# Fitting a nanobody to a Leptospira PilZ domain

The site on this PilZ domain-containing protein from Leptospira posed a mixed chemical problem: its strands and loops place hydrophobic side chains among charged ones. A binder must cover the former without leaving the latter stripped of water and short of partners.

Target sequence: MSGSPDKQPRSHRYHPGVYADYIIQIEFGLITLHAKIGNISETGICLILNGEDLNMTESVYGSVIEKKSGKRIEFEGDIIWVGEETIDDKIRFVYGLKFREPLILTESLVLINLSLQDP

Starting nanobody: QVQLQESGGGLEQAGDSLRLSCAASGLTSSIRQEGWFRQAPGKEREFVAYILTSNGSTYYTNSVKGRFTISRDNAKNTVYLQMNSLKPEDTAVYYCARGREWYKDPAEEYYDYWGQGTQVTVSS

This is the structural model for those sequences.
């Protein structure tokens, strides 16, 4: 699985359980939405939502928030793919975003990602 | 199970217009994008246009912008390609396609269902 937008595979690999200490807060007009991390890199993020709430033609503005510390990383990104998955008998909507500016990931996110790498 | 059938191809003169249709049957699954591709003699199949099922947004390859319009009739489950100001280089077999996932940068591997193709020939 590559993080590059022009190399997105048909099946996306995501790991929501290993990112359980993080939440995503998305600003959507006057409404705040929450999402889970499917995967994240310096160049993009896979968001997991319960509803198909994001407009594919608009920029997404939000924050990656570590629950314990409250540390947050703000991002702005563009949706480059959309799909859906059935998880625990519920439909989940999956969005691939490319960040407009690369993010500097927290140390814990870097360590999580290193633990997921295939040799 | 989805089946796609193109129609409307034919022989035209440069400068003429033609409308292609793509009717779908058996489709009840979540389709996020619908598009047209074309393959000219001796060339690889190339992207022409797509339309999003969610909001109707469209995207076109540069060589057809301003001349071709993709549109959708939801009631008939049919996608159209209006081709104006035809040029000899538009000569190709045109294929419609549908994808269950949407990808901003189109490629044929992102489409799950394909029609058989319809020939468009434009003479000078």
């Amino acid at each position: 699985m590559s993080g590059s937008p022009d190399k997105q595979p048909r099946s996306h690999r995501y790991h929501p359980g290993v990112y359980a200490d993080y939440i995503i807060q998305i600003e959507f007009g006057l409404i705040t939405l929450h999402a889970k991390i499917g995967n994240i890199s310096e160049t993009g993020i896979c968001l997991i939502l319960n509803g198909e709430d994001l407009n594919m033609t608009e920029s997404v503005y939000g924050s990656v928030i570590e629950k314990k510390s409250g540390k947050r990383i703000e991002f702005e990104g563009d949706i480059i793919w959309v799909g859906e998955e059935t998880i625990d008998d519920k439909i989940r909507f999956v969005y691939g975003l490319k960040f407009r500016e690369p993010l500097i990931l927290t140390e814990s996110l870097v360590l999580i990602n290193l633990s997921l790498q295939d040799p | 199970q989805v089946q796609l059938q193109e129609s409307g191809g034919g022989l035209e003169q440069a400068g003429d217009s033609l409308r292609l249709s793509c009717a779908a049957s058996g489709l009840t699954s979540s389709i996020r994008q619908e598009g047209w591709f074309r393959q000219a003699p001796g060339k690889e199949r190339e992207f022409v246009a797509y339309i999003l099922t969610s909001n109707g947004s469209t995207y076109y390859t540069n060589s057809v912008k301003g001349r071709f319009t993709i549109s959708r009739d939801n009631a008939k489950n049919t996608v159209y390609l209006q081709m104006n100001s035809l040029k000899p280089e538009d000569t190709a077999v045109y294929y419609c396609a549908r994808g269950r996932e949407w990808y901003k940068d189109p490629a044929e591997e992102y489409y799950d269902y394909w029609g058989q193709g319809t020939q468009v020939t434009v003479s000078s």

All structures and binding effects described here were computed, and none was measured at the bench. Residues are numbered sequentially along each chain, not by an antibody scheme. Every swap was made in the nanobody, within its binding loops (CDR1 to CDR3).

## 1. Phenylalanine in place of Tyr111

Tyr111 in CDR3 only grazed the target's Arg10. With phenylalanine there, computed binding went down. The mutant could not be placed reliably on the target, leaving the role of the lost hydroxyl unexplained.

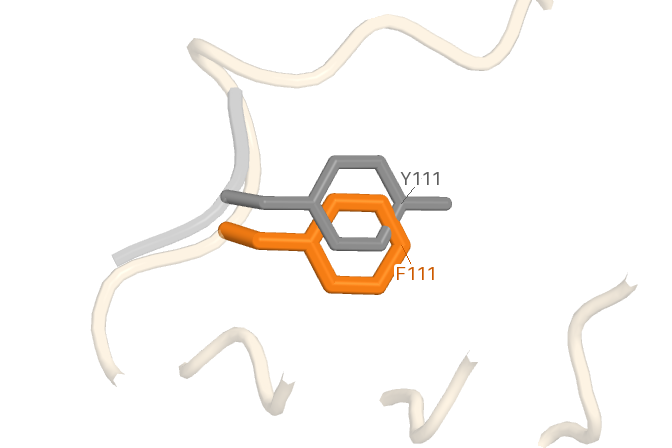
Phenylalanine (orange) in place of Tyr111 (gray), with no target residue, blue in other close-ups, near enough to draw. Throughout, dashed lines are the polar contacts of just the one model drawn; only those that persist from model to model count as bonds in the text.

## 2. Glycine in place of Lys104, threonine in place of Asp105

In CDR3, Lys104 lay against the target's Ile80 and shared a backbone hydrogen bond with it, while Asp105 had no steady partner. The pair was predicted to be deleterious, and no dependable complex emerged. Glycine may have loosened the backbone pairing, but neither swap was tested alone.

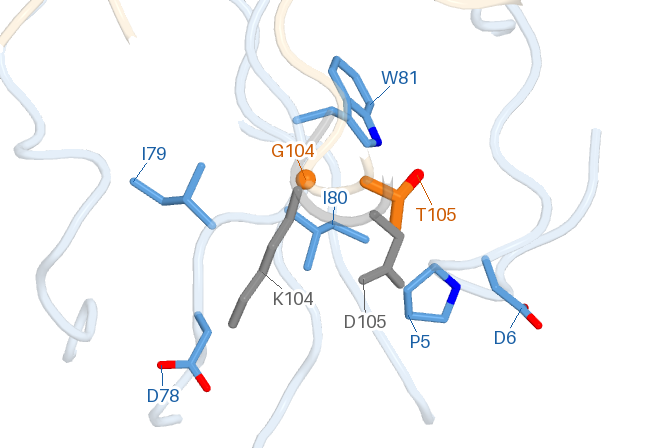
Glycine and threonine in place of Lys104 and Asp105, overlaid on the earlier pose near target Pro5, Asp6 and Ile80.

## 3. Tryptophan in place of Asp105

This swap put a large ring where Asp105 had made no lasting contact. By the model, the mutant was less likely to bind. Its placement was uncertain, though both results at this position would fit a role for aspartate in shaping the loop.

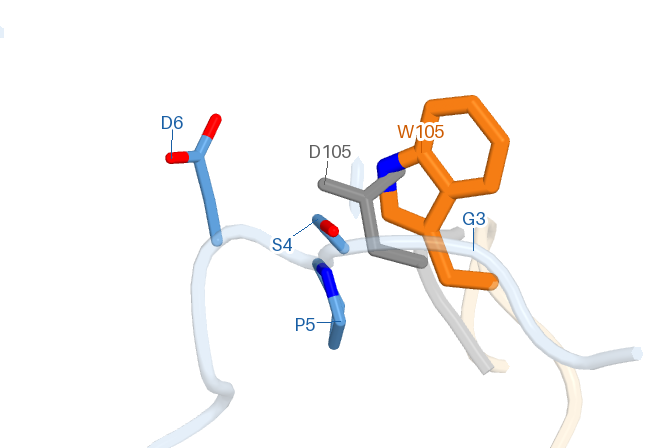
Tryptophan in place of Asp105, near target Gly3, Ser4, Pro5 and Asp6.

## 4. Tyrosine in place of Glu101

Glu101 in CDR3 formed a salt bridge with the target's Arg10. With tyrosine, computed binding went up sharply, and this mutant replaced the start as the working design.

The nanobody shifted, and Tyr101 lay across target Trp81, Val82, Gly83, Glu85 and Val94, hydrogen-bonding to Glu85. The binder's Arg100 also left the like charge of Arg10 for a salt bridge with Glu85. Tyrosine probably suited this patch because its ring could cover nonpolar surface while its hydroxyl served the polar rim.

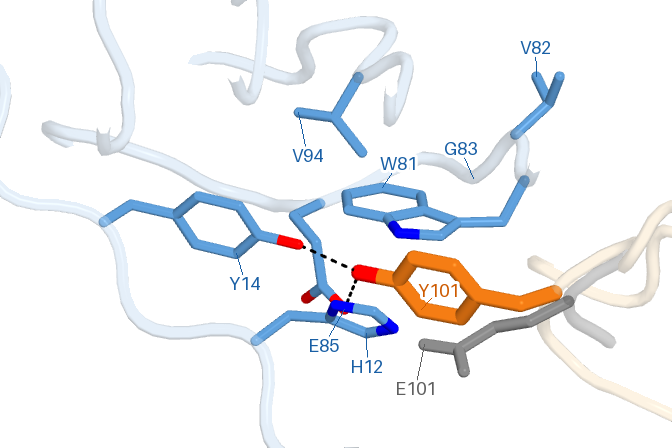
Tyrosine in place of Glu101, with target Trp81, Val82, Gly83, Glu85 and Val94.

## 5. Asparagine in place of Tyr113

Tyr113, at the end of CDR3, had no consistent contact with the target. The swap was expected to hurt. Asparagine found no partner either, but the binder's Arg32 lost its salt bridge to target Glu84, and its Trp102 traded target Met56 for Ile79 and Ile80. The tyrosine may have supported the loops indirectly.

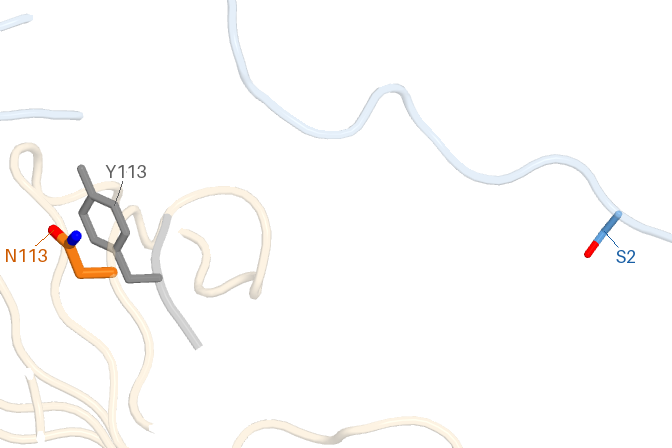
Asparagine in place of Tyr113, near target Ser2.

## 6. Leucine in place of Tyr103, arginine in place of Tyr113

Tyr103 in CDR3 rested on the target's Arg10 and Trp81, whereas Tyr113 stood clear. Computed binding fell steeply, with no trustworthy arrangement of the two proteins. Leucine lacks the flat face that suits arginine and tryptophan neighbours, although the second swap may share the blame.

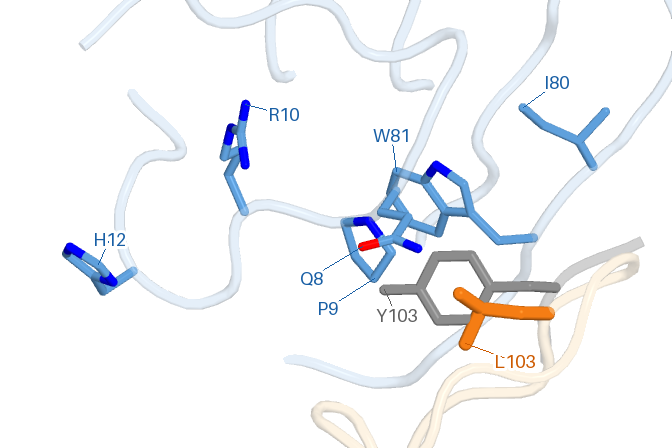
Leucine in place of Tyr103, with target Arg10, His12 and Trp81.

## 7. Tryptophan in place of Lys104, histidine in place of Asp112

Lys104 still paired with target Ile80, and Asp112 in CDR3 had no stable partner at this stage. The model made this mutant far less likely to bind and could not settle its position. Added bulk may have disturbed the backbone pairing, but the two effects could not be separated.

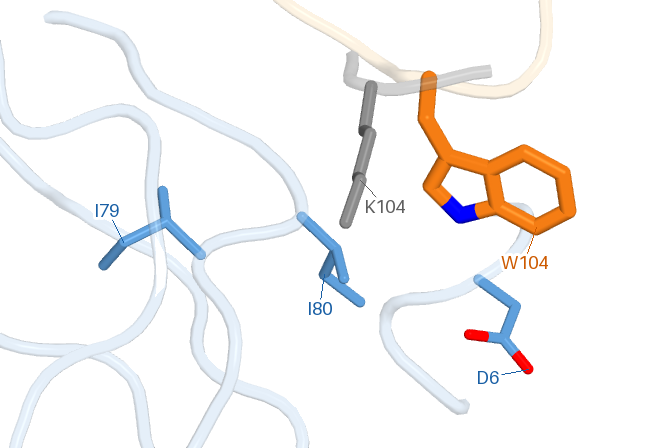
Tryptophan in place of Lys104, near target Asp6, Ile79 and Ile80.

## 8. Tyrosine in place of Arg32, glutamine in place of Tyr101

Arg32 in CDR1 bridged to target Asp53 and Glu84 and leaned on Val82 and Gly83; Tyr101 covered the patch around target Trp81. Together the swaps were predicted to be strongly deleterious. No reliable structure resulted, plausibly because a charge pairing and an aromatic anchor were removed at once.

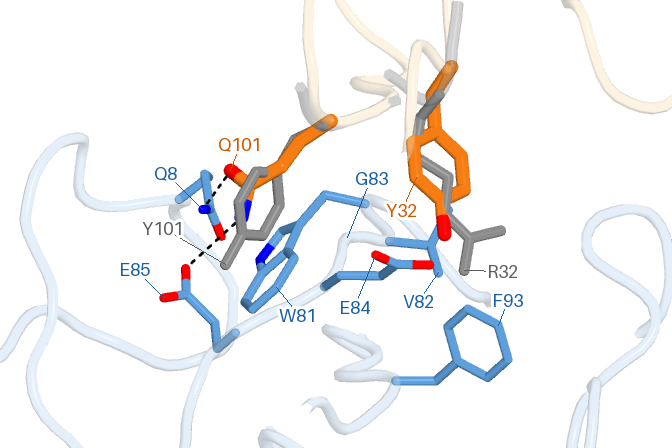
Tyrosine in place of Arg32 and glutamine in place of Tyr101, along target Trp81 to Glu85.

## 9. Arginine in place of Ser30, asparagine in place of Tyr110

Ser30 in CDR1 just reached target Glu84, and Tyr110 in CDR3 held no steady contact. Computed binding went up, and both swaps entered the working design.

Arg30 formed salt bridges with target Glu52 and Glu84, while Asn110 brushed Arg10. The binder's Trp102 gained packing against Ile79 and Ile80. A long, positive side chain beside two acids offers a likely explanation, though its contribution was not isolated.

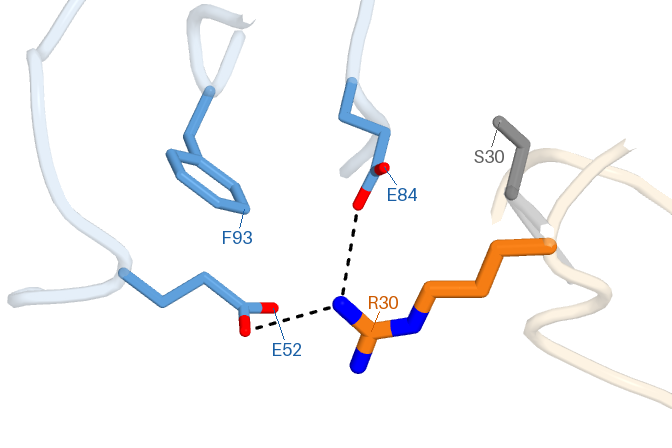
Arginine in place of Ser30, with target Glu52, Glu84 and Phe93.

## 10. Threonine in place of Tyr101, glutamine in place of Asp112

Besides covering its patch, Tyr101 now hydrogen-bonded to target Tyr14 and Glu85, and Asp112 paired with target Arg10. These swaps were expected to hurt badly.

Thr101 reached only Trp81 and Gly83, Gln112 lay against target Pro9, and the binder's Arg100 lost its bridge to Glu85. New packing of binder Glu109 on Arg10 apparently could not repay the lost coverage and polar bonds.

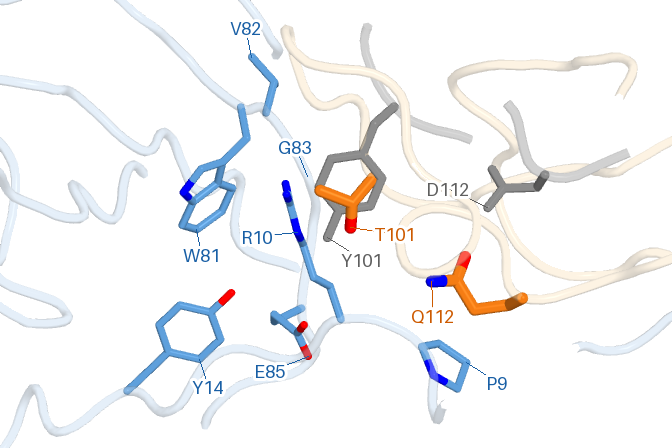
Threonine and glutamine in place of Tyr101 and Asp112, with target Pro9, Arg10, Trp81 and Glu85.

## 11. Tyrosine in place of Asp112

Here Asp112, the salt-bridge partner of target Arg10, was changed alone. The mutant was less likely to bind, by the model. Tyr112 settled against target Pro9, while the binder's Arg30 and Arg32 lost their bridges to Glu52 and its Trp102 left Met56. A negative charge seemed more useful here than a ring.

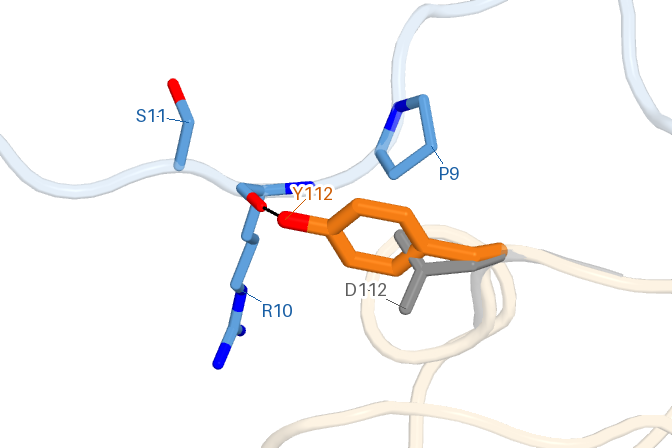
Tyrosine in place of Asp112 near target Pro9, Arg10 and Ser11, with the old binder overlaid on the new pose.

## 12. Arginine in place of Trp102, serine in place of Asp112

Trp102 in CDR3 covered target Met56 and Ile79 through Val82, with a backbone hydrogen bond to Val82; Asp112 bridged to Arg10. Computed binding dropped greatly.

Arg102 kept the backbone bond but packed only against Met56 and Val82, and Ser112 scarcely met target Pro9. The binder's Tyr101 lost much of its packing, although its Lys104 gained contacts. Arginine was probably a poor substitute on hydrophobic surface, with the missing salt bridge perhaps adding to the cost.

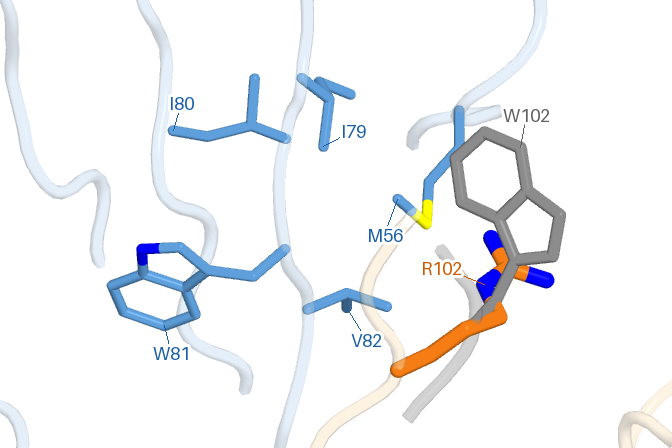
Arginine in place of Trp102, with target Met56 and Ile79 to Val82.

## 13. Arginine in place of Leu52, asparagine in place of Glu109

Leu52 in CDR2 skimmed target Met56, while Glu109 in CDR3 had no regular partner. The pair was predicted to be beneficial, and both swaps were carried forward.

Asn109 packed against target Arg10 and bonded to it backbone to backbone; Arg52 made only light contacts around target Met56. In CDR1, Arg32 exchanged target Glu52 for Asp53, and Arg30 lost its bridges to Glu52 and Glu84. The new backbone pairing may have outweighed those losses, but neither swap can be credited alone.

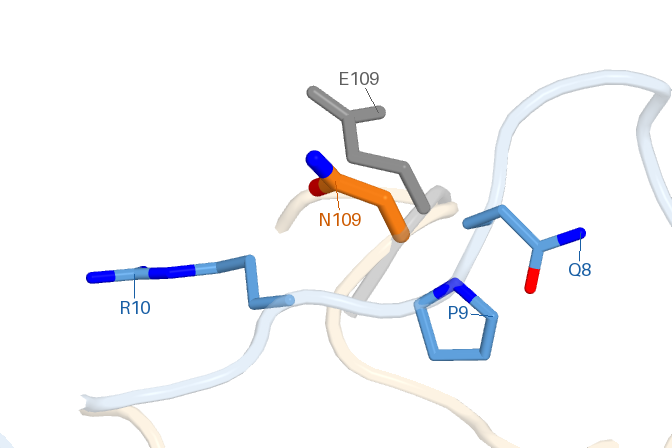
Asparagine in place of Glu109 near target Gln8, Pro9 and Arg10, with the old binder overlaid on the new pose.

## 14. Proline in place of Arg30

By now Arg30 bridged to target Asp53. The swap was predicted to be roughly neutral, and the working design kept arginine. Pro30 sat against target Glu84, perhaps offsetting the loss of both CDR1 arginines' bridges to Asp53.

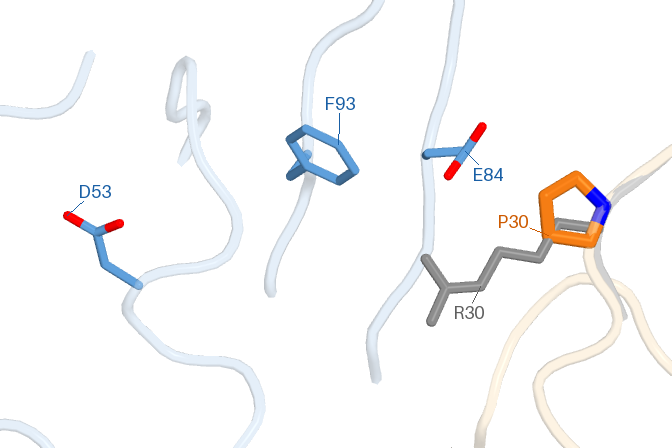
Proline in place of Arg30, with target Asp53, Glu84 and Phe93.

## 15. Glycine in place of Tyr101, arginine in place of Asn109

Tyr101 held its patch, now including target His12, and Asn109 paired with the backbone of target Arg10. By the model, binding became far less likely.

Both new residues made only glancing contacts. The binder's Trp102 also lost packing on Val82, and its Tyr103 lost a hydrogen bond to His12. Removing the ring probably unseated its neighbours, though the swap at 109 may have contributed.

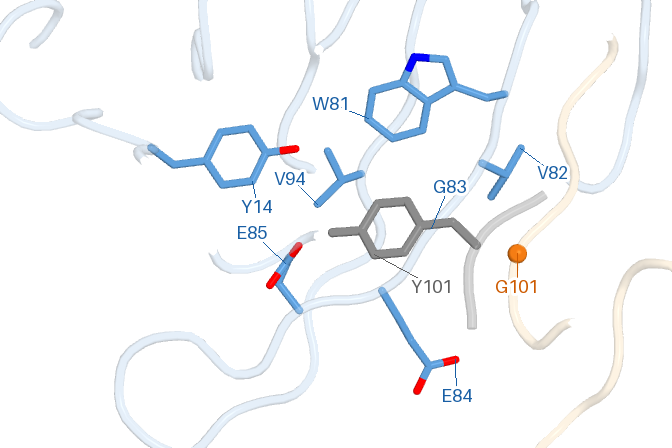
Glycine in place of Tyr101, with target Tyr14, Trp81 to Glu85 and Val94.

## 16. Threonine in place of Ser54

Ser54 in CDR2 hydrogen-bonded to the target's Asn55. Adding a methyl group was expected to help, and threonine joined the working design.

Thr54 itself touched target Asn55 and Met56 only lightly. However, the binder's Arg52 gained a hydrogen bond to that asparagine's backbone, and its Arg30 regained Glu52 and Glu84, while its Arg32 released Asp53. The benefit seemed indirect, perhaps from a change in how the loops sat.

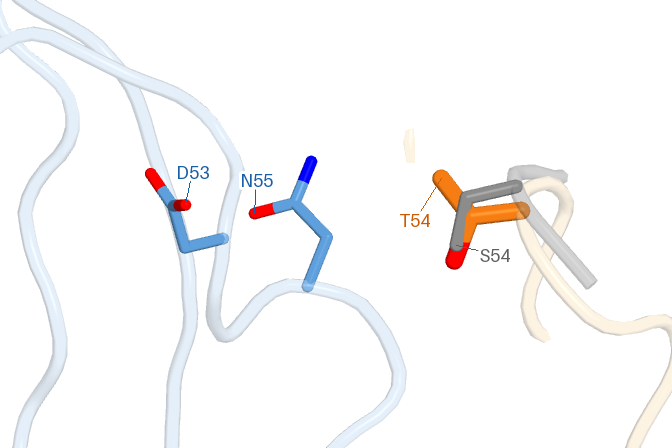
Threonine in place of Ser54, near target Asp53 and Asn55.

## 17. Proline in place of Arg52

Arg52 hydrogen-bonded to the backbone of target Asn55. With proline, computed binding stayed about level, and arginine was retained. Pro52 had no lasting contact, and target Met56 lay against the binder's Trp102 instead of the binder's Asn55. The hydrogen bond appeared dispensable.

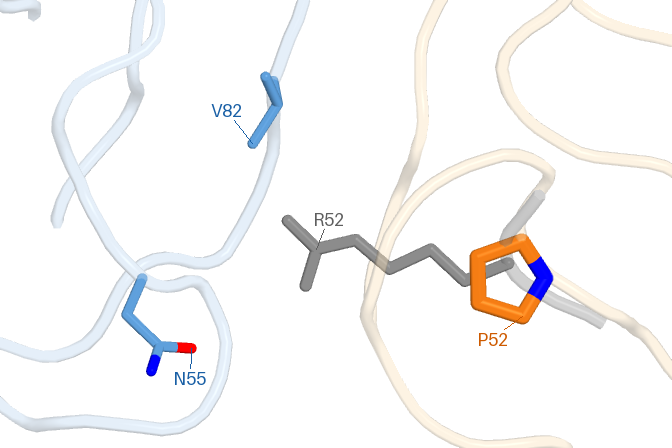
Proline in place of Arg52, near target Asn55 and Val82.

## What this target wants from a binder

The best design was mutant 16, predicted to be far more likely to bind than the start. It carried Arg30, Arg52, Thr54, Tyr101, Asn109 and Asn110.

Final sequence: QVQLQESGGGLEQAGDSLRLSCAASGLTSRIRQEGWFRQAPGKEREFVAYIRTTNGSTYYTNSVKGRFTISRDNAKNTVYLQMNSLKPEDTAVYYCARGRYWYKDPAENNYDYWGQGTQVTVSS

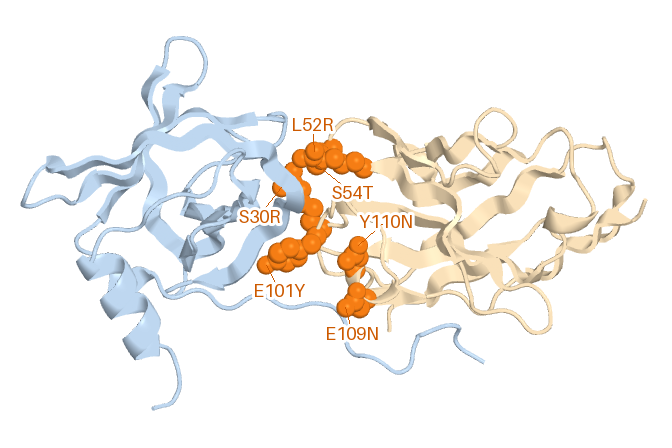
The final complex, with the target pale blue, the binder pale orange and the changed side chains as orange spheres.

The predictions favored an aromatic core in CDR3: Tyr101 covering the patch around target Trp81 while bonding to Tyr14 and Glu85, Trp102 along target Ile79 to Val82, and Tyr103 against target Arg10, His12 and Trp81. Backbone hydrogen bonds from binder positions 102, 104 and 109 fastened the loop to Val82, Ile80 and Arg10, respectively. Framework contacts with the target's amino terminus went untested.

Around this core, the predictions favored positive CDR1 side chains facing target Glu52 and Glu84, threonine at binder position 54 and aspartate at 112, although that aspartate had no steady contact in the final complex. Positions 30 and 52 each tolerated proline. Mutants that replaced the core aromatics or Lys104, always alongside another swap, were disfavored. So were the swaps tried at Asp105, Tyr111 and Tyr113, a warning that a residue with little target contact is not necessarily free to change.